Researcher: The target is a histidine kinase from Streptomyces, possibly just one domain of it, and the site is a largely helical patch with neighbouring loops.

Target sequence: MLTVLVLASIARAPRLIAQAESVSEVHVLSHTHDSTLALARARILLPDVFVIDLSAVFAPDSATVVHQARQVRPPCTVVVHADDHVIGVIAPDAAVAPASTDVQGGLDDTLRRLNGARS

Starting minibinder: SEEELKKKLRKAVKKIEKVLKELPEDASEEEVRKAADELLEELPKAYFALIELRRRRIISKREYEKKFAQADKFLLALVKRAPEIFFGDN

Structure prediction before any mutation:
């Protein structure tokens, strides 16, 4: 079971949750639009994946939120999402900066790959 | 069992409430750290029991949302008292 936390705007969260939970053996533990609460929950719930959707109202703080999410221990995979695509996947042992901003498909495809890599 | 999950949730919530009630506003750094350690042990128990109770449909969505919001209030109280646990680099 791959566990997921979602940071997304109220308007976007239901679609992202539905996409994530459409994937076999993926479970969204919780979601919120509040970056402070999301980061605090990540420290407590220790998810496998932290999905950060840029539609959440935290610009210009998005880089700060991603950086802080990577400080959670034990570290989780950080998935950066915008509009309808994943734009970054940062493995727990990756360098500080995101590896790429290239479009990487939908959230469901990304979670299938991450869940497959764990099996 | 259903009863075991409900008991876990109740026990964790009671302990969290006690820790927060007994932590004075002028507490020393050591007192805050001790309280934070207790809350870091108990908060996961409350959240995971609640998540499981809802996943098994033992509690209604309305009760789940209410109790989840309560757990969030406890979590944010800890963030206020010890922000370095959540946002510090080390």
């Amino acid at each position: 079971m791959l566990t997921v936390l979602v940071l997304a705007s109220i308007a976007r969260a239901p679609r992202l949750i539905a996409q994530a939970e459409s994937v076999s053996e993926v479970h969204v533990l919780s979601h919120t639009h509040d970056s402070t609460l999301a980061l605090a929950r990540a420290r407590i719930l220790l998810p496998d994946v932290f999905v950060i959707d840029l539609s959440a109202v935290f610009a210009p703080d998005s880089a700060t939120v991603v950086h802080q999410a990577r400080q959670v221990r034990p570290p989780c995979t950080v998935v950066v999402h915008a509009d309808d695509h994943v734009i970054g996947v940062i493995a727990p042992d990756a360098a500080v900066a995101p590896a790429s901003t290239d479009v990487q498909g939908g959230l469901d495809d990304t979670l299938r790959r991450l869940n497959g890599a764990r099996s | 069992s259903e009863e075991e999950l409900k008991k876990k949730l109740r026990k964790a919530v009671k302990k969290i409430e006690k820790v927060l009630k007994e932590l004075p506003e002028d507490a020393s750094e050591e007192e805050v750290r001790k309280a934070a350690d207790e809350l870091l042990e108990e908060l996961p128990k409350a959240y995971f029991a609640l998540i499981e109770l809802r996943r098994r449909r033992i509690i209604s969505k309305r009760e789940y949302e209410k109790k989840f919001a309560q757990a969030d209030k406890f979590l944010l109280a800890l963030v206020k008292r010890a922000p370095e646990i959540f946002f510090g680099d080390n």

How do they fit together?

Modeller: Every structure and binding effect here is computed, not measured. The binder's second helix covers hydrophobic target residues: Leu43, Pro44 and Tyr47 meet target Ile44, Tyr47 and Phe48 meet target Leu45, and Ile51 meets target Leu29. From its third helix, Phe68, Leu75 and Leu76 lie over target Ser30, Leu37, Ala40, Arg41 and Ile44, while Asp72 forms a salt bridge with target Arg41. In its tail, Phe86 touches target Ala40 and Arg43, and Phe87 touches target Thr36 and Leu39.

Researcher: That is our incumbent, the best design so far, from which each variant is made. Would the binder substitutions D72E/F86Y help or hurt the interaction?

Modeller: Hurt, badly, in the prediction. The variant cannot be placed reliably, so its contacts are unknown. Glutamate keeps binder Asp72's charge but is longer, which may spoil the fit against target Leu37 and Arg41. Tyrosine adds a hydroxyl to the ring that met target Ala40 and Arg43. This pair cannot separate the two effects.

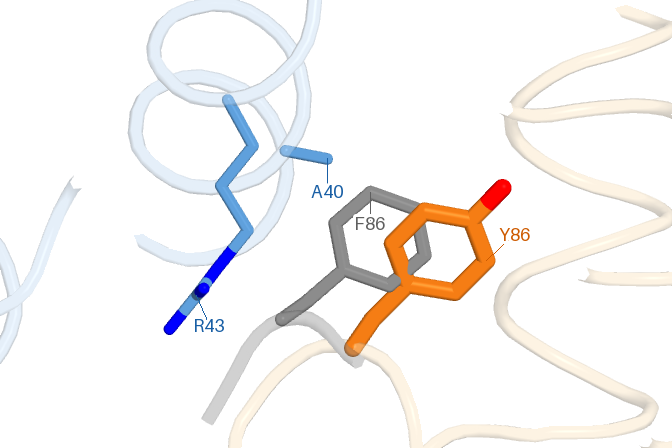
F86Y beside target Ala40 and Arg43, with the old side chain gray, the new one orange and target residues blue. In every panel, a dashed line is a polar contact in that particular model; the text goes by what most predictions agree on, which may be fewer bonds.

Researcher: Your verdict on L40I/L43F/F86W: a help, a hindrance, or neither?

Modeller: A large predicted hindrance. Binder Leu40 grazes target Arg43 and Ile44, whereas isoleucine makes no lasting contact. Binder Phe43 still meets target Ile44. Trp86 keeps the old ring's partners, adding target Ile44 and a backbone hydrogen bond to target Arg43. These contacts don't explain the loss.

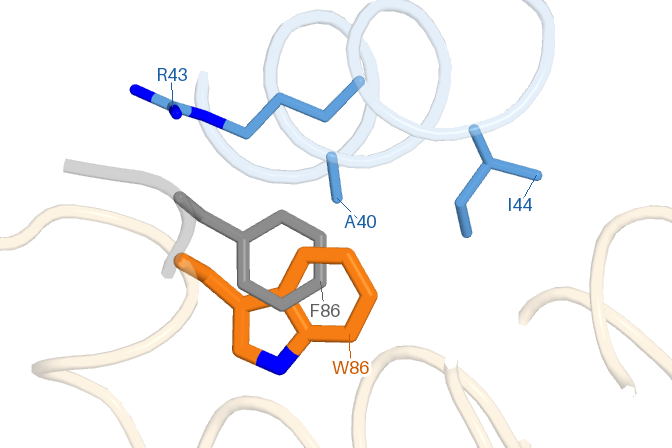
F86W with target Ala40, Arg43 and Ile44.

Researcher: Would L40Q/I51W be a gain or a loss for binding?

Modeller: A large computed loss. Binder Trp51 keeps target Leu29 and reaches target Met1 and His27, while binder Tyr64 gains a hydrogen bond to Leu29's backbone. Binder Gln40 loses leucine's light touch. Polarity at 40 or bulk at 51 may be the cost, but evidently extra contacts need not improve a design.

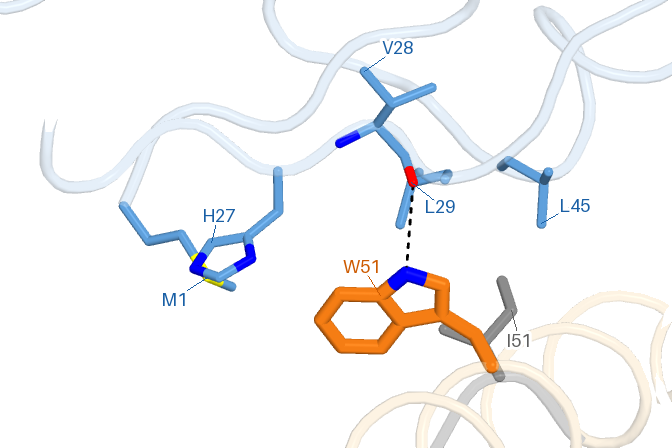
I51W with target Met1, His27, Leu29 and Leu45.

Researcher: Would L40A/I51Q help or hurt?

Modeller: Hurt, severely, as modelled, with no dependable placement. Alanine shortens binder Leu40, and glutamine puts a polar amide where Ile51 covered target Leu29. Both plausibly weaken hydrophobic packing.

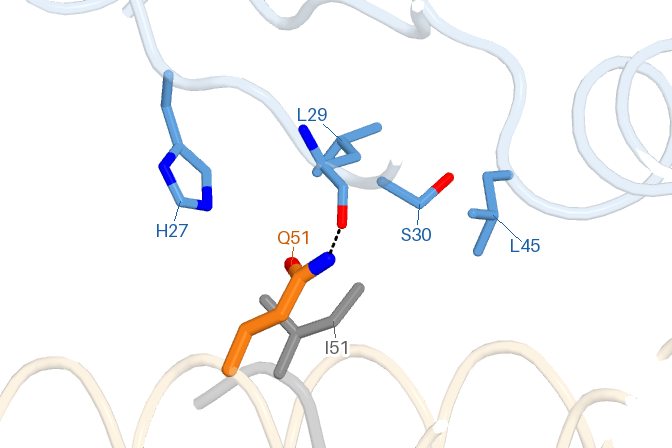
I51Q with target His27, Leu29, Ser30 and Leu45.

Researcher: Is P44L/D72E/F86E a help, a hindrance, or neither?

Modeller: A major predicted hindrance, and the binding geometry is uncertain. Leucine replaces the compact proline against target Ile44, the acid facing target Arg41 grows longer, and a charge replaces the ring on target Ala40 and Arg43. D72E recurs in a losing variant, which is suspicious but doesn't isolate it.

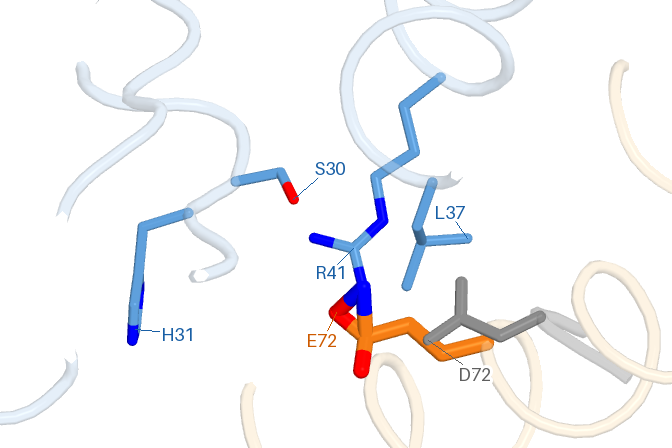
D72E with target Ser30, His31, Leu37 and Arg41.

Researcher: Would L75N/V79Y/F87L be a gain or a loss?

Modeller: A predicted gain, and it becomes the incumbent. Binder Leu75 lay against target Ala40, Arg41 and Ile44; Asn75 keeps only Ala40 but hydrogen-bonds to its backbone. Binder Tyr79 rests on target Thr36, which valine only brushed. Binder position 87 leaves target Thr36 and Leu39 for Gln71 and Val72.

The tail also forms backbone-to-backbone hydrogen bonds, from Phe86 to target Arg73 and from Gly88 to target Gln71, and binder Leu40 settles against target Arg43. The benefit may come from the tail lying along this new stretch, though no single substitution can take the credit.

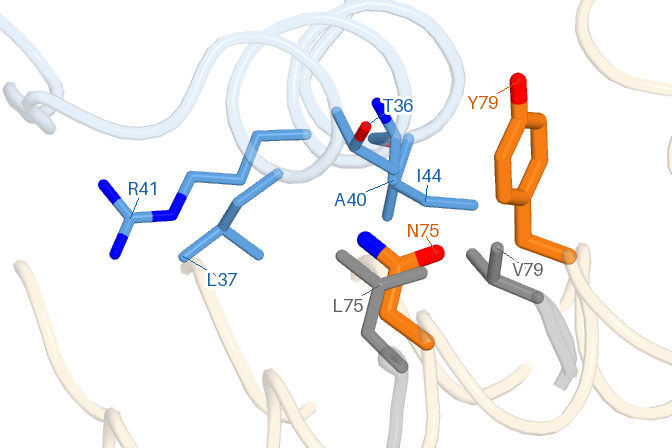
L75N/V79Y with target Thr36, Leu37, Ala40, Arg41 and Ile44.

Researcher: Would Y47H/F48I help or hurt that incumbent?

Modeller: Hurt, greatly, by the prediction, which finds no trustworthy arrangement. Binder Tyr47 and Phe48 together cover target Leu29, Ile44 and Leu45. A smaller, more polar histidine and a branched isoleucine probably cover that greasy surface less well.

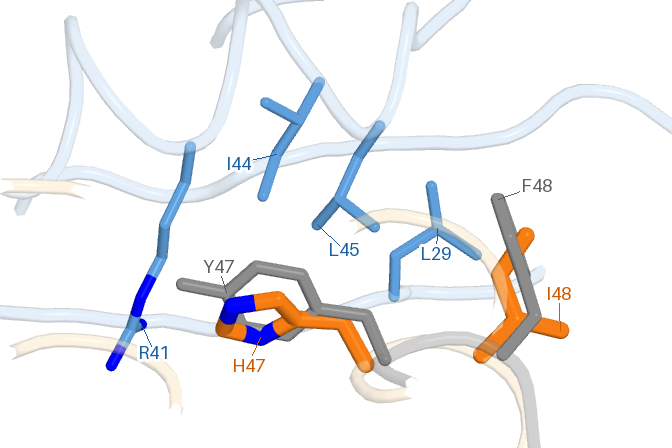
Y47H/F48I with target Leu29, Arg41, Ile44 and Leu45.

Researcher: Your verdict on L40F/Y47L: help, hindrance, or neither?

Modeller: A large computed hindrance. Binder Phe40 keeps target Arg43 and adds Ile44, while binder Leu47 keeps target Leu45 but loses Ile44. Binder Asn75 and Tyr79 pick up target Ile44 and Ala40 respectively, but Ile85 loses its backbone hydrogen bond to target Arg43. Perhaps the added packing cannot replace that bond and the ring at 47.

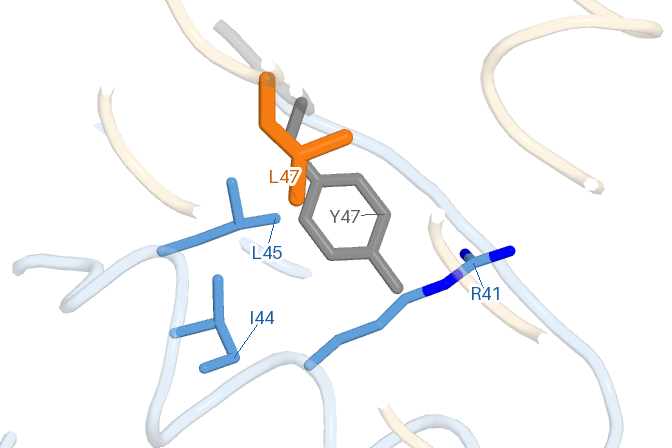
Y47L with target Arg41, Ile44 and Leu45.

Researcher: Would D37E be a gain or a loss?

Modeller: A gain in predicted binding, so it is carried forward. Neither aspartate nor glutamate at this second-helix position holds a contact with the target, so contacts don't explain it. Glutamate generally suits helices better and might steady the binder.

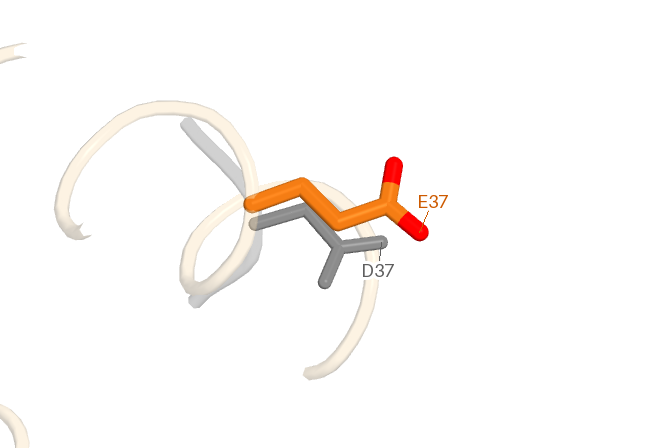
D37E, with no target residue near enough to draw.

Researcher: Would L40K/D72Y help or hurt?

Modeller: It is expected to hurt badly, and no reliable complex emerges. Lysine puts a positive charge where binder Leu40 met target Arg43, inviting repulsion. Tyrosine cannot reproduce binder Asp72's salt bridge with target Arg41. Either could account for the loss.

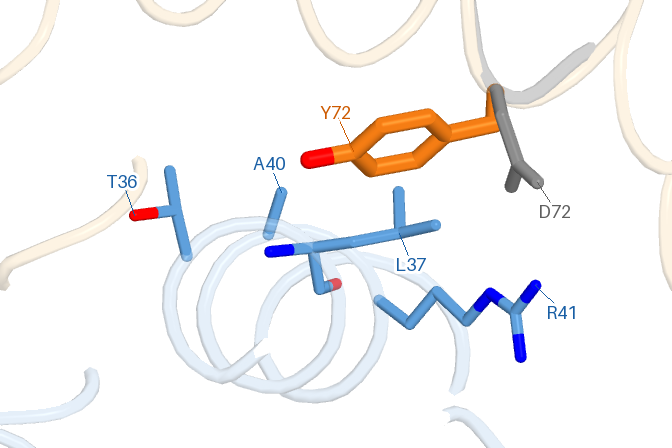
D72Y, with the variant laid onto the earlier design's pose, beside target Thr36, Leu37, Ala40 and Arg41.

Researcher: Is R55S/N75L/F86I a help, a hindrance, or neither?

Modeller: A strong hindrance, as modelled. Binder position 55 has no lasting target contact either way. Leu75 regains target Arg41 and Ile44 but gives up the hydrogen bond to Ala40. Binder Ile86 keeps target Ala40 and Arg43, losing Ile44 and the backbone bond with Arg73. Binder Leu87 also releases target Gln71 and Val72, and Gly88 loses its bond to Gln71. I suspect the loosened tail, whichever substitution causes it.

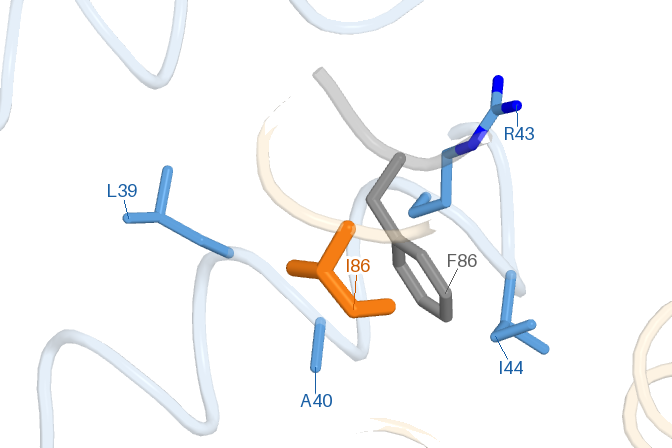
F86I with target Leu39, Ala40, Arg43 and Ile44.

Researcher: Would F48V/N75V/L87D be a gain or a loss?

Modeller: A heavy predicted loss, without a credible placement. Valine at binder 48 offers less surface to target Leu29 and Leu45, and at 75 it cannot make asparagine's hydrogen bond. Aspartate brings charge where binder Leu87 met target Gln71 and Val72. All could contribute.

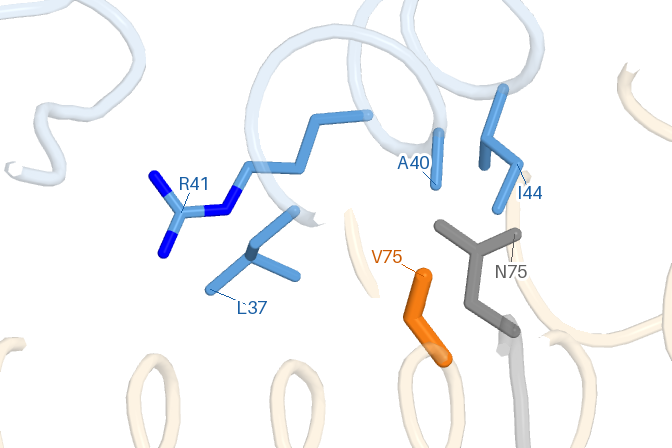
N75V with target Leu37, Ala40, Arg41 and Ile44.

Researcher: Would Q70K/G88R help or hurt?

Modeller: Help, the prediction says, making this the incumbent. Binder Arg88 keeps glycine's backbone bond with target Gln71, adds a hydrogen bond to target Arg70's backbone, and lies against target Gln71 and Arg73. Arginine's long side chain offers both packing surface and donors for a backbone carbonyl. Binder position 70 has no persistent contact before or after, so G88R is the likelier cause, though it isn't isolated.

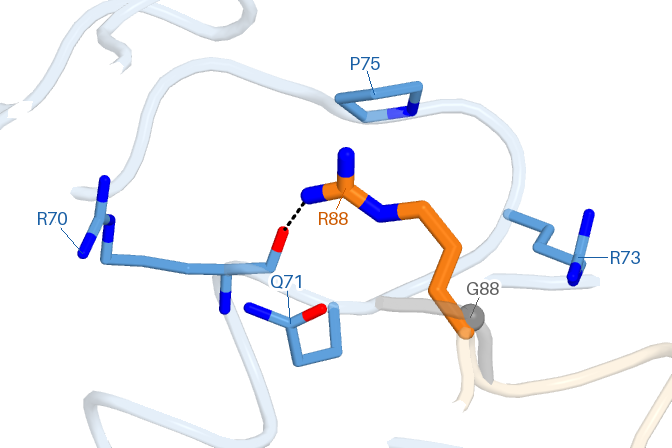
G88R with target Arg70, Gln71, Arg73 and Pro75.

Researcher: Your verdict on Y64T/L87R: help, hindrance, or neither?

Modeller: A predicted hindrance. Binder Thr64 loses tyrosine's faint touch on target Leu29. Arg87 loses leucine's contact with target Val72 and its backbone bond to target Arg73. The binder shifts: its Tyr47 gains target Arg41, its Ile51 gains target Leu45, and its Tyr79 moves from target Thr36 to Arg43. Binder Leu40 leaves target Arg43, and Glu84 loses its backbone bond to target Arg73. Leu87 may therefore help anchor the tail.

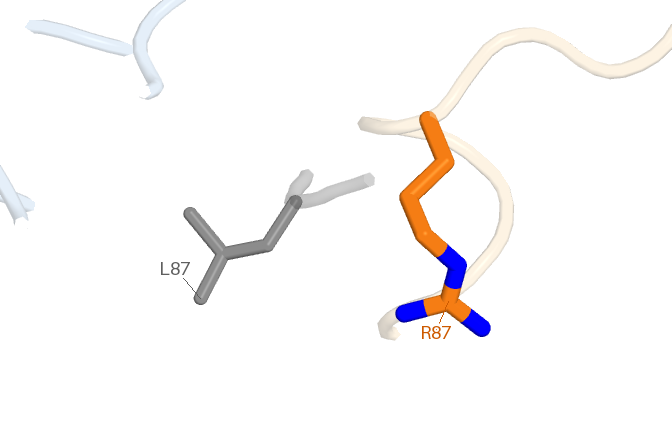
L87R, with the old binder laid onto the new pose and no target residue near enough to draw.

Researcher: Would L43M be a gain or a loss?

Modeller: Neither one, as computed, so the incumbent stays. Methionine at binder 43 meets target Ile44 just as leucine does, suggesting that either similarly sized hydrophobic side chain serves.

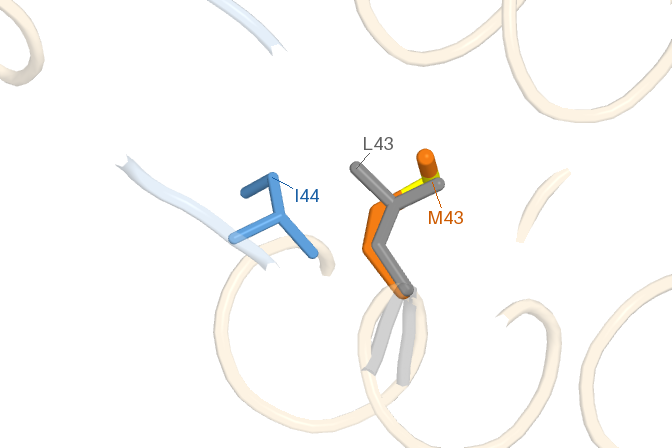
L43M with target Ile44.

Researcher: Would F86Y alone help or hurt?

Modeller: Neither, really, in the prediction, so binder Phe86 stays. Tyrosine preserves the contacts with target Ala40 and Arg43 and the backbone bond with target Arg73. That points toward D72E as the trouble in D72E/F86Y, although the tail sat differently there.

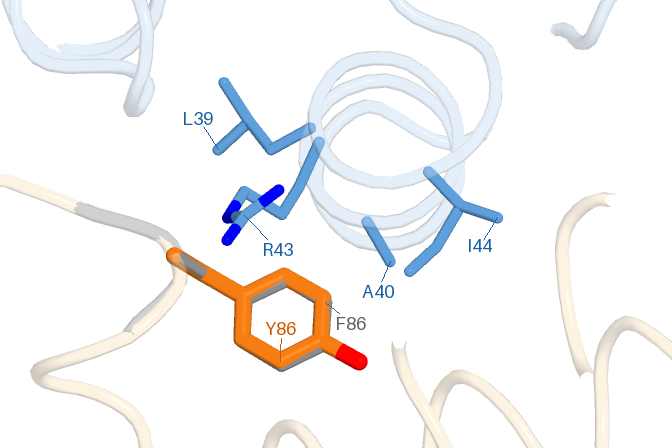
F86Y with target Leu39, Ala40, Arg43 and Ile44.

Researcher: Which design is best overall?

Modeller: The one carrying D37E/Q70K/L75N/V79Y/F87L/G88R. Its predicted binding is far better than the starting design's, and its interface is modelled with confidence.

Final sequence: SEEELKKKLRKAVKKIEKVLKELPEDASEEEVRKAAEELLEELPKAYFALIELRRRRIISKREYEKKFAKADKFNLALYKRAPEIFLRDN

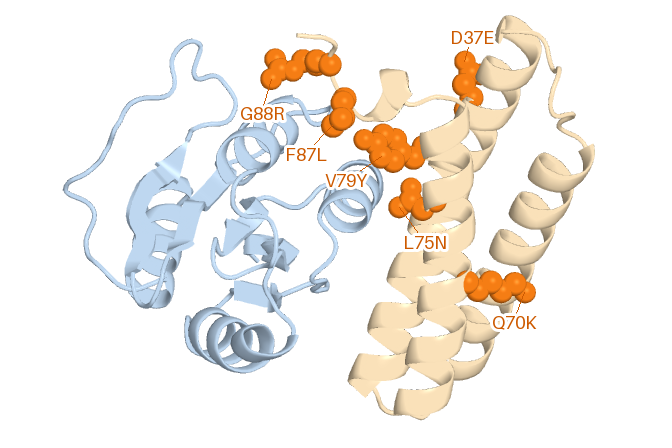
The final complex, with the target pale blue, the binder pale orange and side chains that differ from the start as orange spheres.

Researcher: What does this target want from a binder?

Modeller: The predictions favor hydrophobic cover over target Leu29, Ile44 and Leu45, supplied by binder Pro44, aromatic Tyr47 and Phe48, Ile51, and leucine or methionine at 43. On the third helix, they favor keeping Phe68 and Leu76 for packing, a short acid at 72 for target Arg41, asparagine at 75 for target Ala40's backbone, and tyrosine at 79 for target Thr36. Away from the interface, they prefer glutamate at binder 37.

They also favor a tail hydrogen-bonded along target Arg70 to Arg73, with phenylalanine or tyrosine at binder 86, leucine at 87 and arginine at 88. They discourage shrinking the binder's rings at 47 and 48, putting charge at 86 or 87, and replacing Leu40, Ile51 or Asp72. Those cautions all come from combined substitutions, so each is an inference.